# Substitutions in a minibinder against an Acinetobacter DUF1311 protein

The target is a DUF1311 domain-containing protein from Acinetobacter.

Target sequence: MKLNQILVVVFCVVMQQGHAAMPERYLNAVDKISKQYSEQMKTFLRSLNPKQTGFNDAQKAQYCGMIDQYIDHMYAVTEKYRGDLPLSYARLTKQDLIQQVLASKEMQLVKAYNIECTFN

Starting binder sequence: MEEEQERRLRYLERAKRKAEREADEIMEEVKKNGPTPESARKMAKAIEDAGSGAPLDLEVGIFRAIRAQQ

Every structure and effect described here comes from computational prediction, not from measurement.

## M27N

The binder is altered by M27N, and its predicted grip on the target loosens. On the binder's first helix, M27 lies against target Q108 and L109, whereas asparagine reaches only L109. A short, polar side chain probably covers this patch less well, and new contacts elsewhere do not compensate. The starting sequence remains the working design.

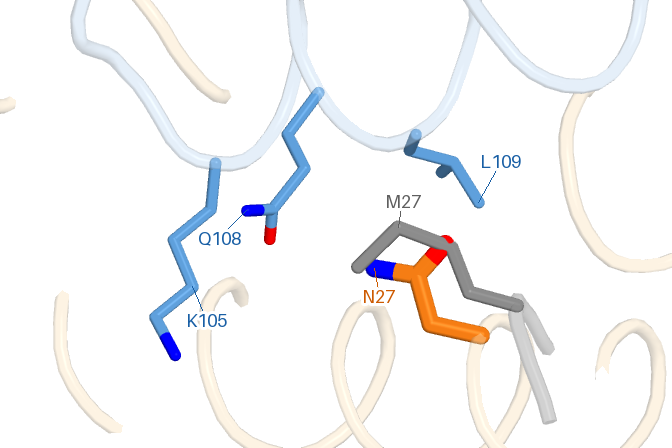
M27N beside target K105, Q108 and L109, with the old side chain gray, the new one orange and target residues blue. Throughout, dashed lines are the polar contacts of just the one model drawn; some don't hold up in repeat predictions, and the text doesn't count them.

## S39M and G61Y

Predicted affinity after S39M and G61Y is reduced. In helix 2, methionine keeps the backbone hydrogen bond to target Y113 but loses the one made by the serine hydroxyl. In helix 3, G61 only grazes target Y89, while tyrosine reaches L92, L97 and Q100. Either the missing bond or the added bulk could be responsible, and neither substitution is kept.

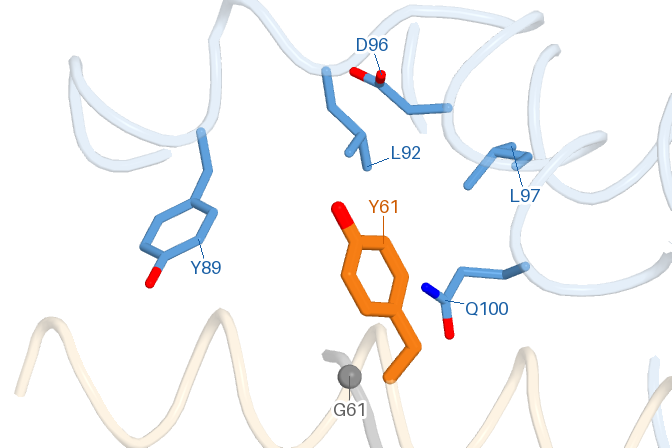
G61Y with target Y89, L92, L97 and Q100.

## I47Y and D57S

The variant with I47Y and D57S is predicted to associate far less readily than the working design. Binder I47, in helix 2, nestles among target M41, L45, Y63 and E106, while D57 in helix 3 merely brushes target S104 and K105. The variant cannot be placed reliably, so its contacts are unknown. Tyrosine may be too large for the isoleucine's pocket, though its effect is not isolated.

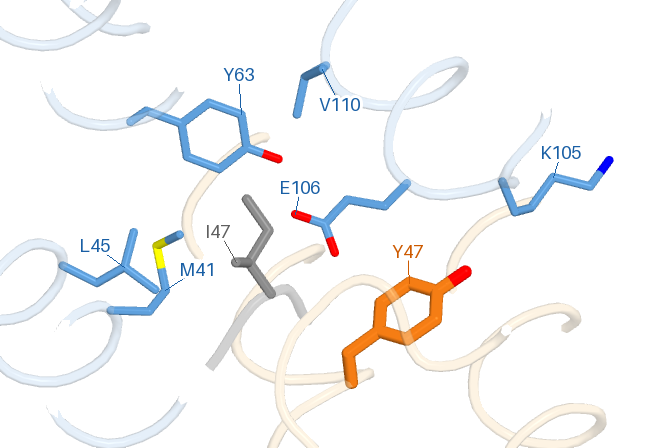
I47Y laid onto the working design's pose, among target M41, L45, Y63 and E106.

## V30M and A54I

With V30M and A54I, modelled binding improves relative to the working design. In helix 1, methionine adds target A112 to the existing contact with Y113. In helix 3, A54 touches only target V101, whereas isoleucine also reaches I67, Y70 and E106. Filling this largely hydrophobic recess plausibly outweighs the loss of a backbone hydrogen bond from binder G53 to target E106, although either substitution may contribute. Both are carried forward.

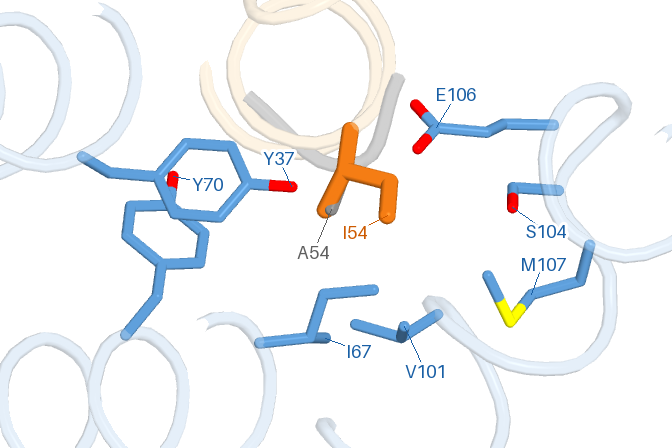
A54I among target I67, Y70, V101 and E106.

## D24G and I62W

Together, D24G and I62W greatly weaken predicted binding. Glycine removes the salt bridge from helix 1 to target K105 and may also make that helix less stable. In helix 3, tryptophan keeps the contacts with target Y89 but trades Y26 and V30 for M74 and L92. Two separate patches are disturbed, so the cost cannot be assigned to either, and the pair is dropped.

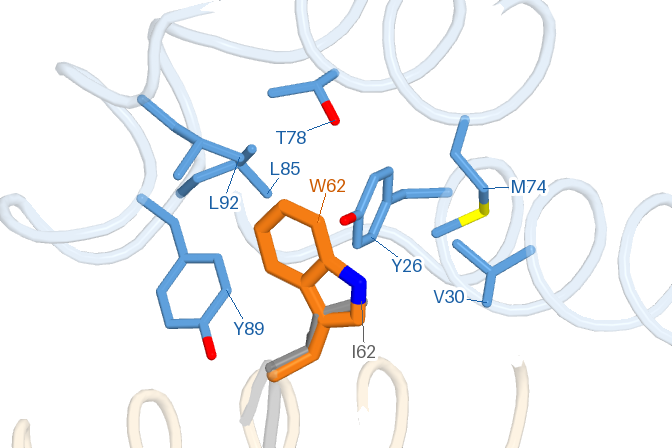
I62W with target Y26, V30, M74, Y89 and L92.

## D24Y and S39Y

Altering the binder by D24Y and S39Y loosens its predicted grip severely. Binder Y24 finds no stable partner in place of the salt bridge to target K105, and binder Y39 retains only the backbone hydrogen bond to target Y113. New contacts from binder A40 and A44 do not rescue the variant. Positions 24 and 39 have now each featured in two poorer pairs, which suggests that their short polar side chains matter.

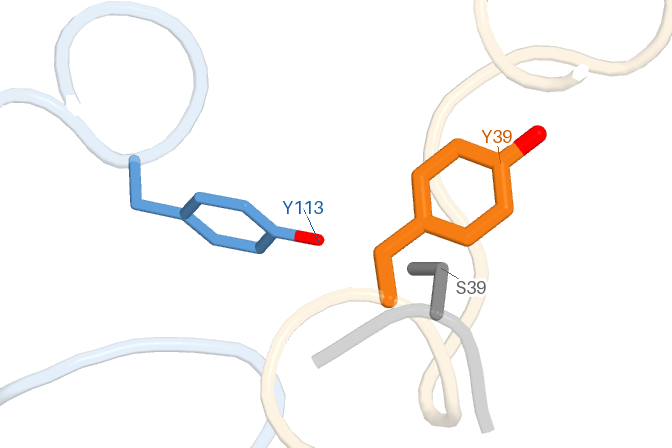
S39Y next to target Y113.

## E20Y and L58R

Computed affinity after E20Y and L58R is sharply reduced. Position 20, in helix 1, rests against target K105 with either side chain. Binder L58, in helix 3, sits among target Y70, M74, L97 and Q100; arginine keeps L97 and hydrogen-bonds to Q100, but gives up the other two, and the binder shifts on the target. A charge in this mostly nonpolar site is the likelier cause.

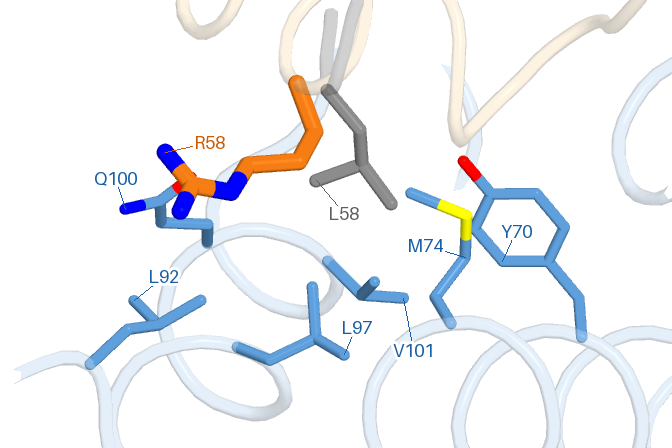
L58R among target Y70, M74, L97 and Q100.

## M30W and I47M

The variant carrying M30W and I47M is expected to associate less readily than the working design. Tryptophan meets the same target residues as M30, namely A112 and Y113. At binder position 47, methionine holds on to target L45, Y63 and E106 but loses M41 and V110. The branched isoleucine may fit this pocket better than a flexible chain does. Neither substitution is retained.

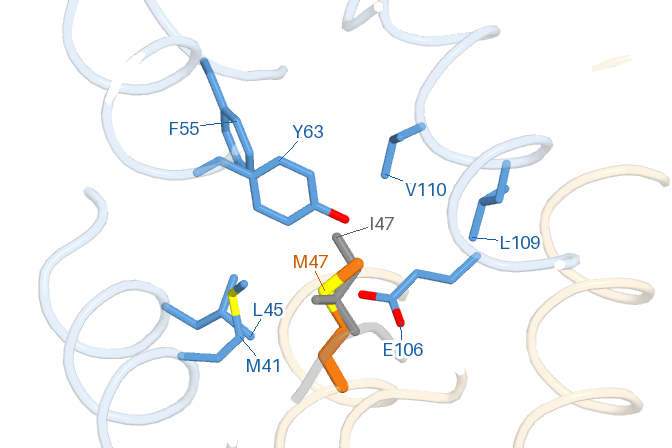
I47M with target M41, L45, Y63, E106 and V110.

## M30V and F63Y

Relative to the working design, predicted binding improves with M30V and F63Y. Restoring valine gives up target A112 while keeping Y113. In helix 3, the binder's new Y63 leans on target L27 just as phenylalanine does. Nearby, binder Q5 gains a contact with that leucine, and binder R8 forms a salt bridge to target D31.

A hydroxyl may suit this partly polar edge, though the two effects are not separated. Both substitutions are carried forward, so the working design differs from the start by A54I and F63Y.

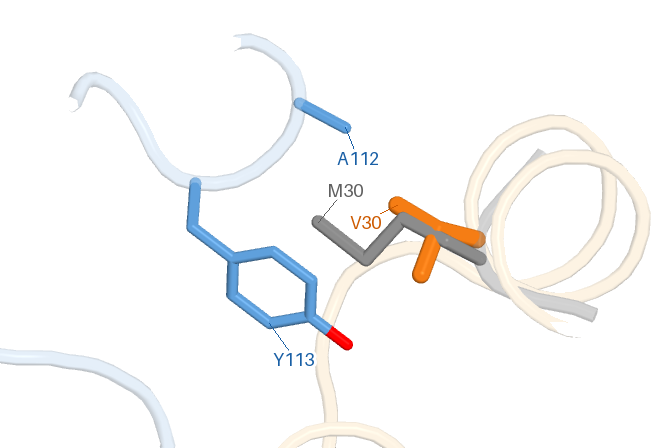
M30V beside target A112 and Y113.

## A44W and I62R

A44W and I62R leave predicted binding essentially unchanged. In helix 2, A44 hardly reaches target L45, whereas tryptophan spreads over L45, L48, Q52 and F55. Binder R62 loses target Y26 and V30, picks up M22 and keeps its contacts with Y89. A gain at one site may offset a loss at the other, or both may be neutral. The pair is not adopted.

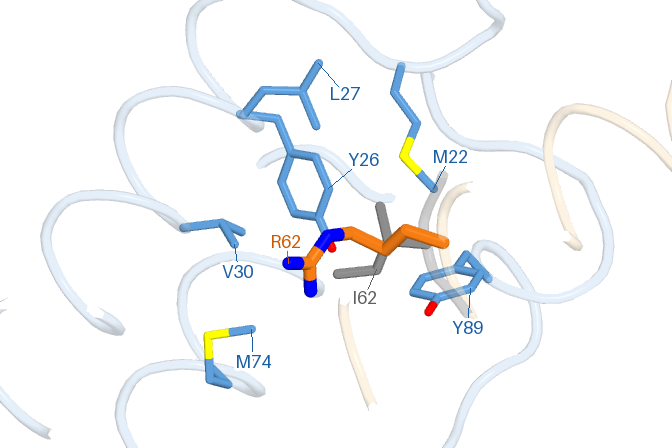
I62R with target M22, Y26, V30 and Y89.

## M27Y and Y63I

The binder takes on M27Y and Y63I, and its modelled grip loosens. Binder Y27 keeps target Q108 and L109 and adds A112. Isoleucine at binder position 63, however, scarcely reaches target L27, which also loses its contact with binder Q5. Uncovering that leucine is a reasonable explanation, though a cost from the bulkier Y27 cannot be excluded.

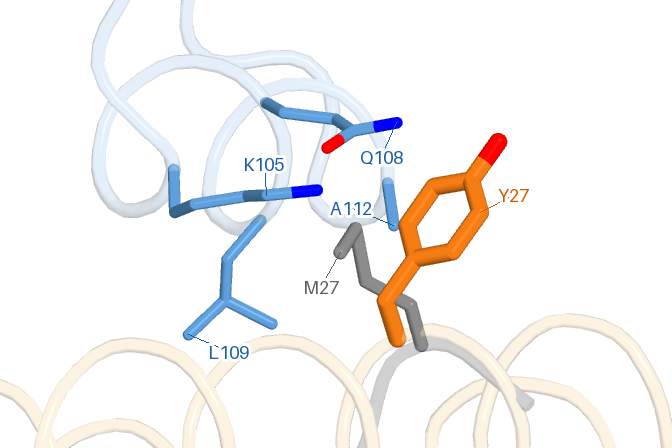
M27Y beside target Q108, L109 and A112.

## A65V

Affinity after A65V is predicted to fall. This helix 3 position sits against target P86 and Y89 with either residue, so the contacts do not explain the result. The space may be too tight for valine, or its β-branched side chain may suit the helix less well. Alanine stays.

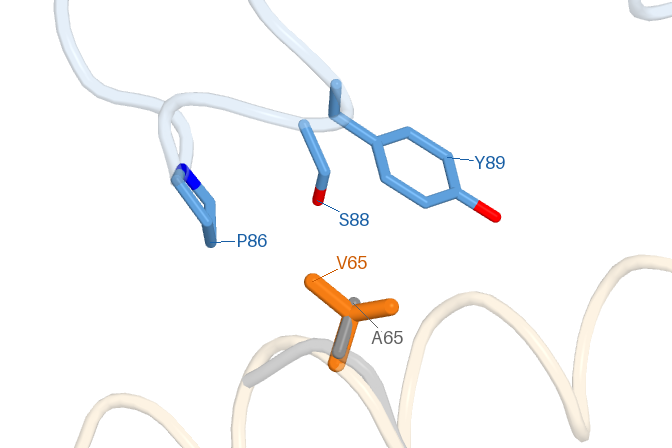
A65V against target P86, S88 and Y89.

## P55D

The P55D variant is predicted to associate less readily than the working design. Near the start of helix 3, the proline ring fits against target S34, Y37 and Y70, and aspartate keeps only Y70. A carboxylate is probably a poor replacement for a nonpolar ring between two aromatic residues, since it must shed water and has no salt bridge there to repay the cost.

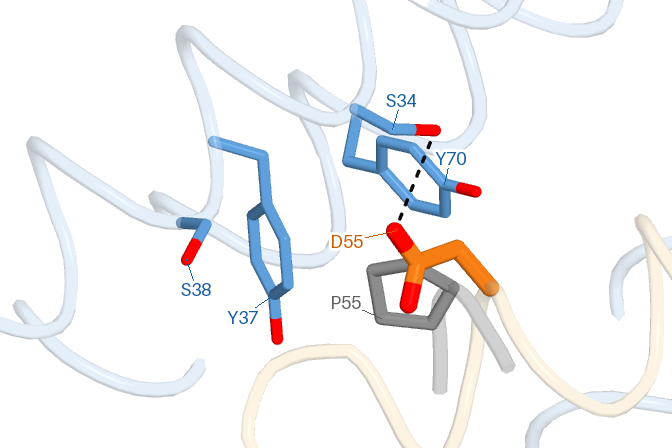
P55D with target S34, Y37 and Y70.

## L58M and Q69Y

With L58M and Q69Y, computed binding stays about level with the working design. Binder M58 retains target Y70, L97 and Q100 but loses M74, and position 69, at the end of helix 3, touches target P86 either way. Methionine seems to preserve the hydrophobic character that arginine removes from position 58. Neither substitution is carried forward.

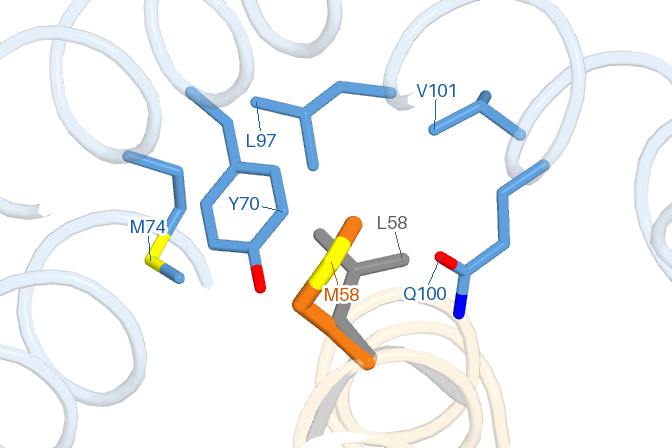
L58M among target Y70, M74, L97 and Q100.

## A19F

A19F strengthens predicted binding to the target. In helix 1, alanine has no consistent contact with the target, while phenylalanine reaches K105 and E106. Both target residues are charged at their tips, but their methylene groups offer a surface for a ring to lie on, and this added packing probably accounts for the gain. As the only substitution in the variant, A19F can be credited directly, and it joins the working design.

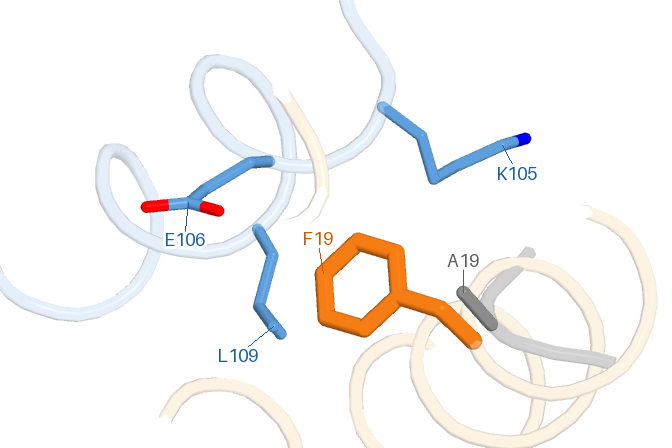
A19F beside target K105, E106 and L109.

## G53S and I62L

When the binder is altered by G53S and I62L, its predicted grip stays much as it was. At the start of helix 3, serine supplements the backbone hydrogen bond to target E106 with one from its side chain. Binder L62 keeps target Y26, V30 and Y89 and adds L27. Losses elsewhere, including that between binder L58 and target M74, may cancel these additions. The working design stands.

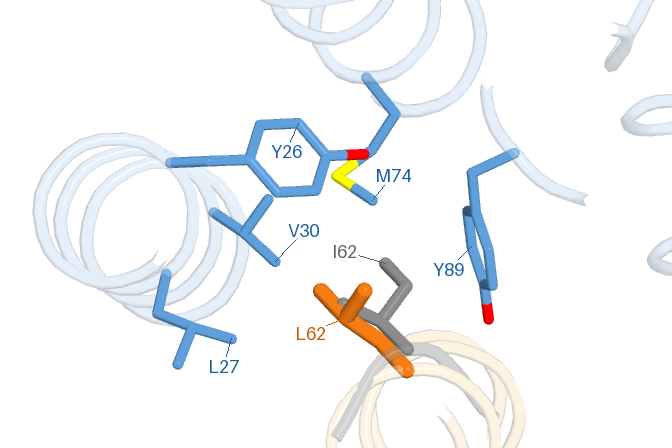
I62L with target Y26, L27, V30 and Y89.

## R41Y

Expected affinity after R41Y is about the same. In helix 2, arginine only skims P50 and K51 in a target loop. Tyrosine settles against P50, while binder I47 loses its contact with target M41. Extra packing on this loop appears to bring little net benefit, and arginine is kept.

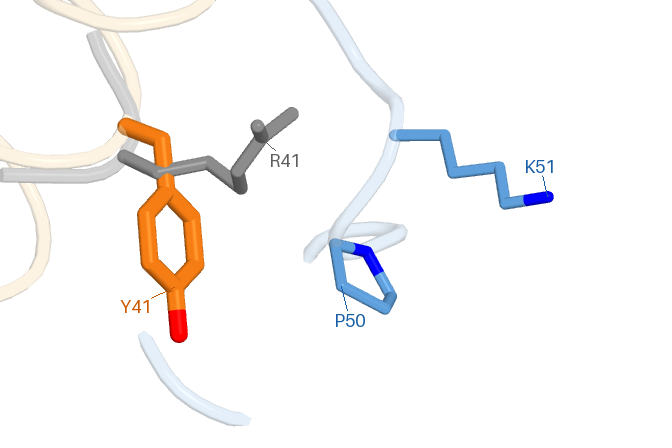
R41Y near target P50 and K51.

## E20Y

The E20Y variant is predicted to associate about as readily as the working design, which stays as it is. Glutamate and tyrosine both lie along target K105, so the negative charge at binder position 20 seems dispensable. This also points to L58R as the source of the large loss when the two were paired, although the surrounding sequence has changed since.

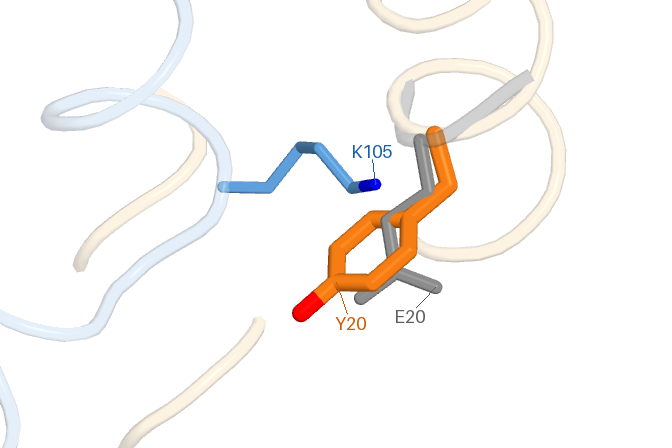
E20Y alongside target K105.

## The design with A19F, A54I and F63Y

The best design of the series carries A19F, A54I and F63Y. It is predicted to bind far better than the start, and its interface is modelled with confidence.

Final binder sequence: MEEEQERRLRYLERAKRKFEREADEIMEEVKKNGPTPESARKMAKAIEDAGSGIPLDLEVGIYRAIRAQQ

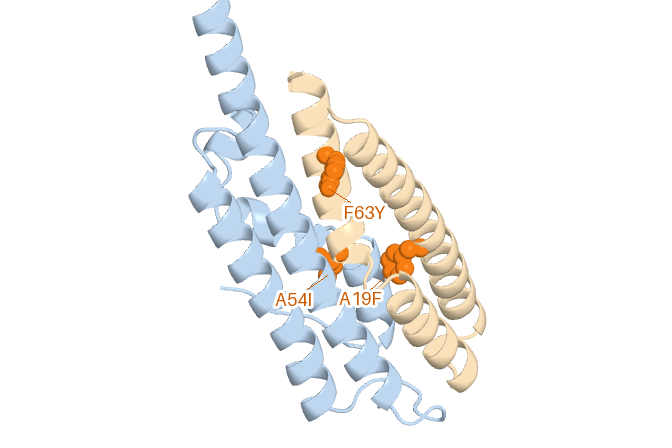
The final complex, with the target pale blue, the binder pale orange and the side chains that differ from the start as orange spheres.

## What this target wants from a binder

The predictions favor well-fitted nonpolar side chains at the center of the interface. Binder I47 sits against target M41 and L45, while binder I54, P55 and L58 gather around target Y70. Aromatic rings are favored at two further sites: binder F19 over target K105 and E106, and binder Y63 on target L27, with a hydrogen bond to target D31 in the final model. Of the three retained substitutions, only A19F is tested alone.

Two polar links appear worth preserving: the salt bridge from binder D24 to target K105, and the side-chain hydrogen bond from binder S39 to target Y113. Binder positions 20 and 41 accept tyrosine without benefit, and in paired variants position 58 tolerates methionine and position 62 leucine or arginine.

The predictions disfavor asparagine at binder position 27, aspartate at 55 and valine at 65. Paired variants also argue against a charge at 58, tyrosine or methionine at 47, and removal of the ring at 63. Added bulk often makes new contacts without improving predicted binding, so it is most promising where a small residue falls short of the target and the existing packing and polar links can stay intact.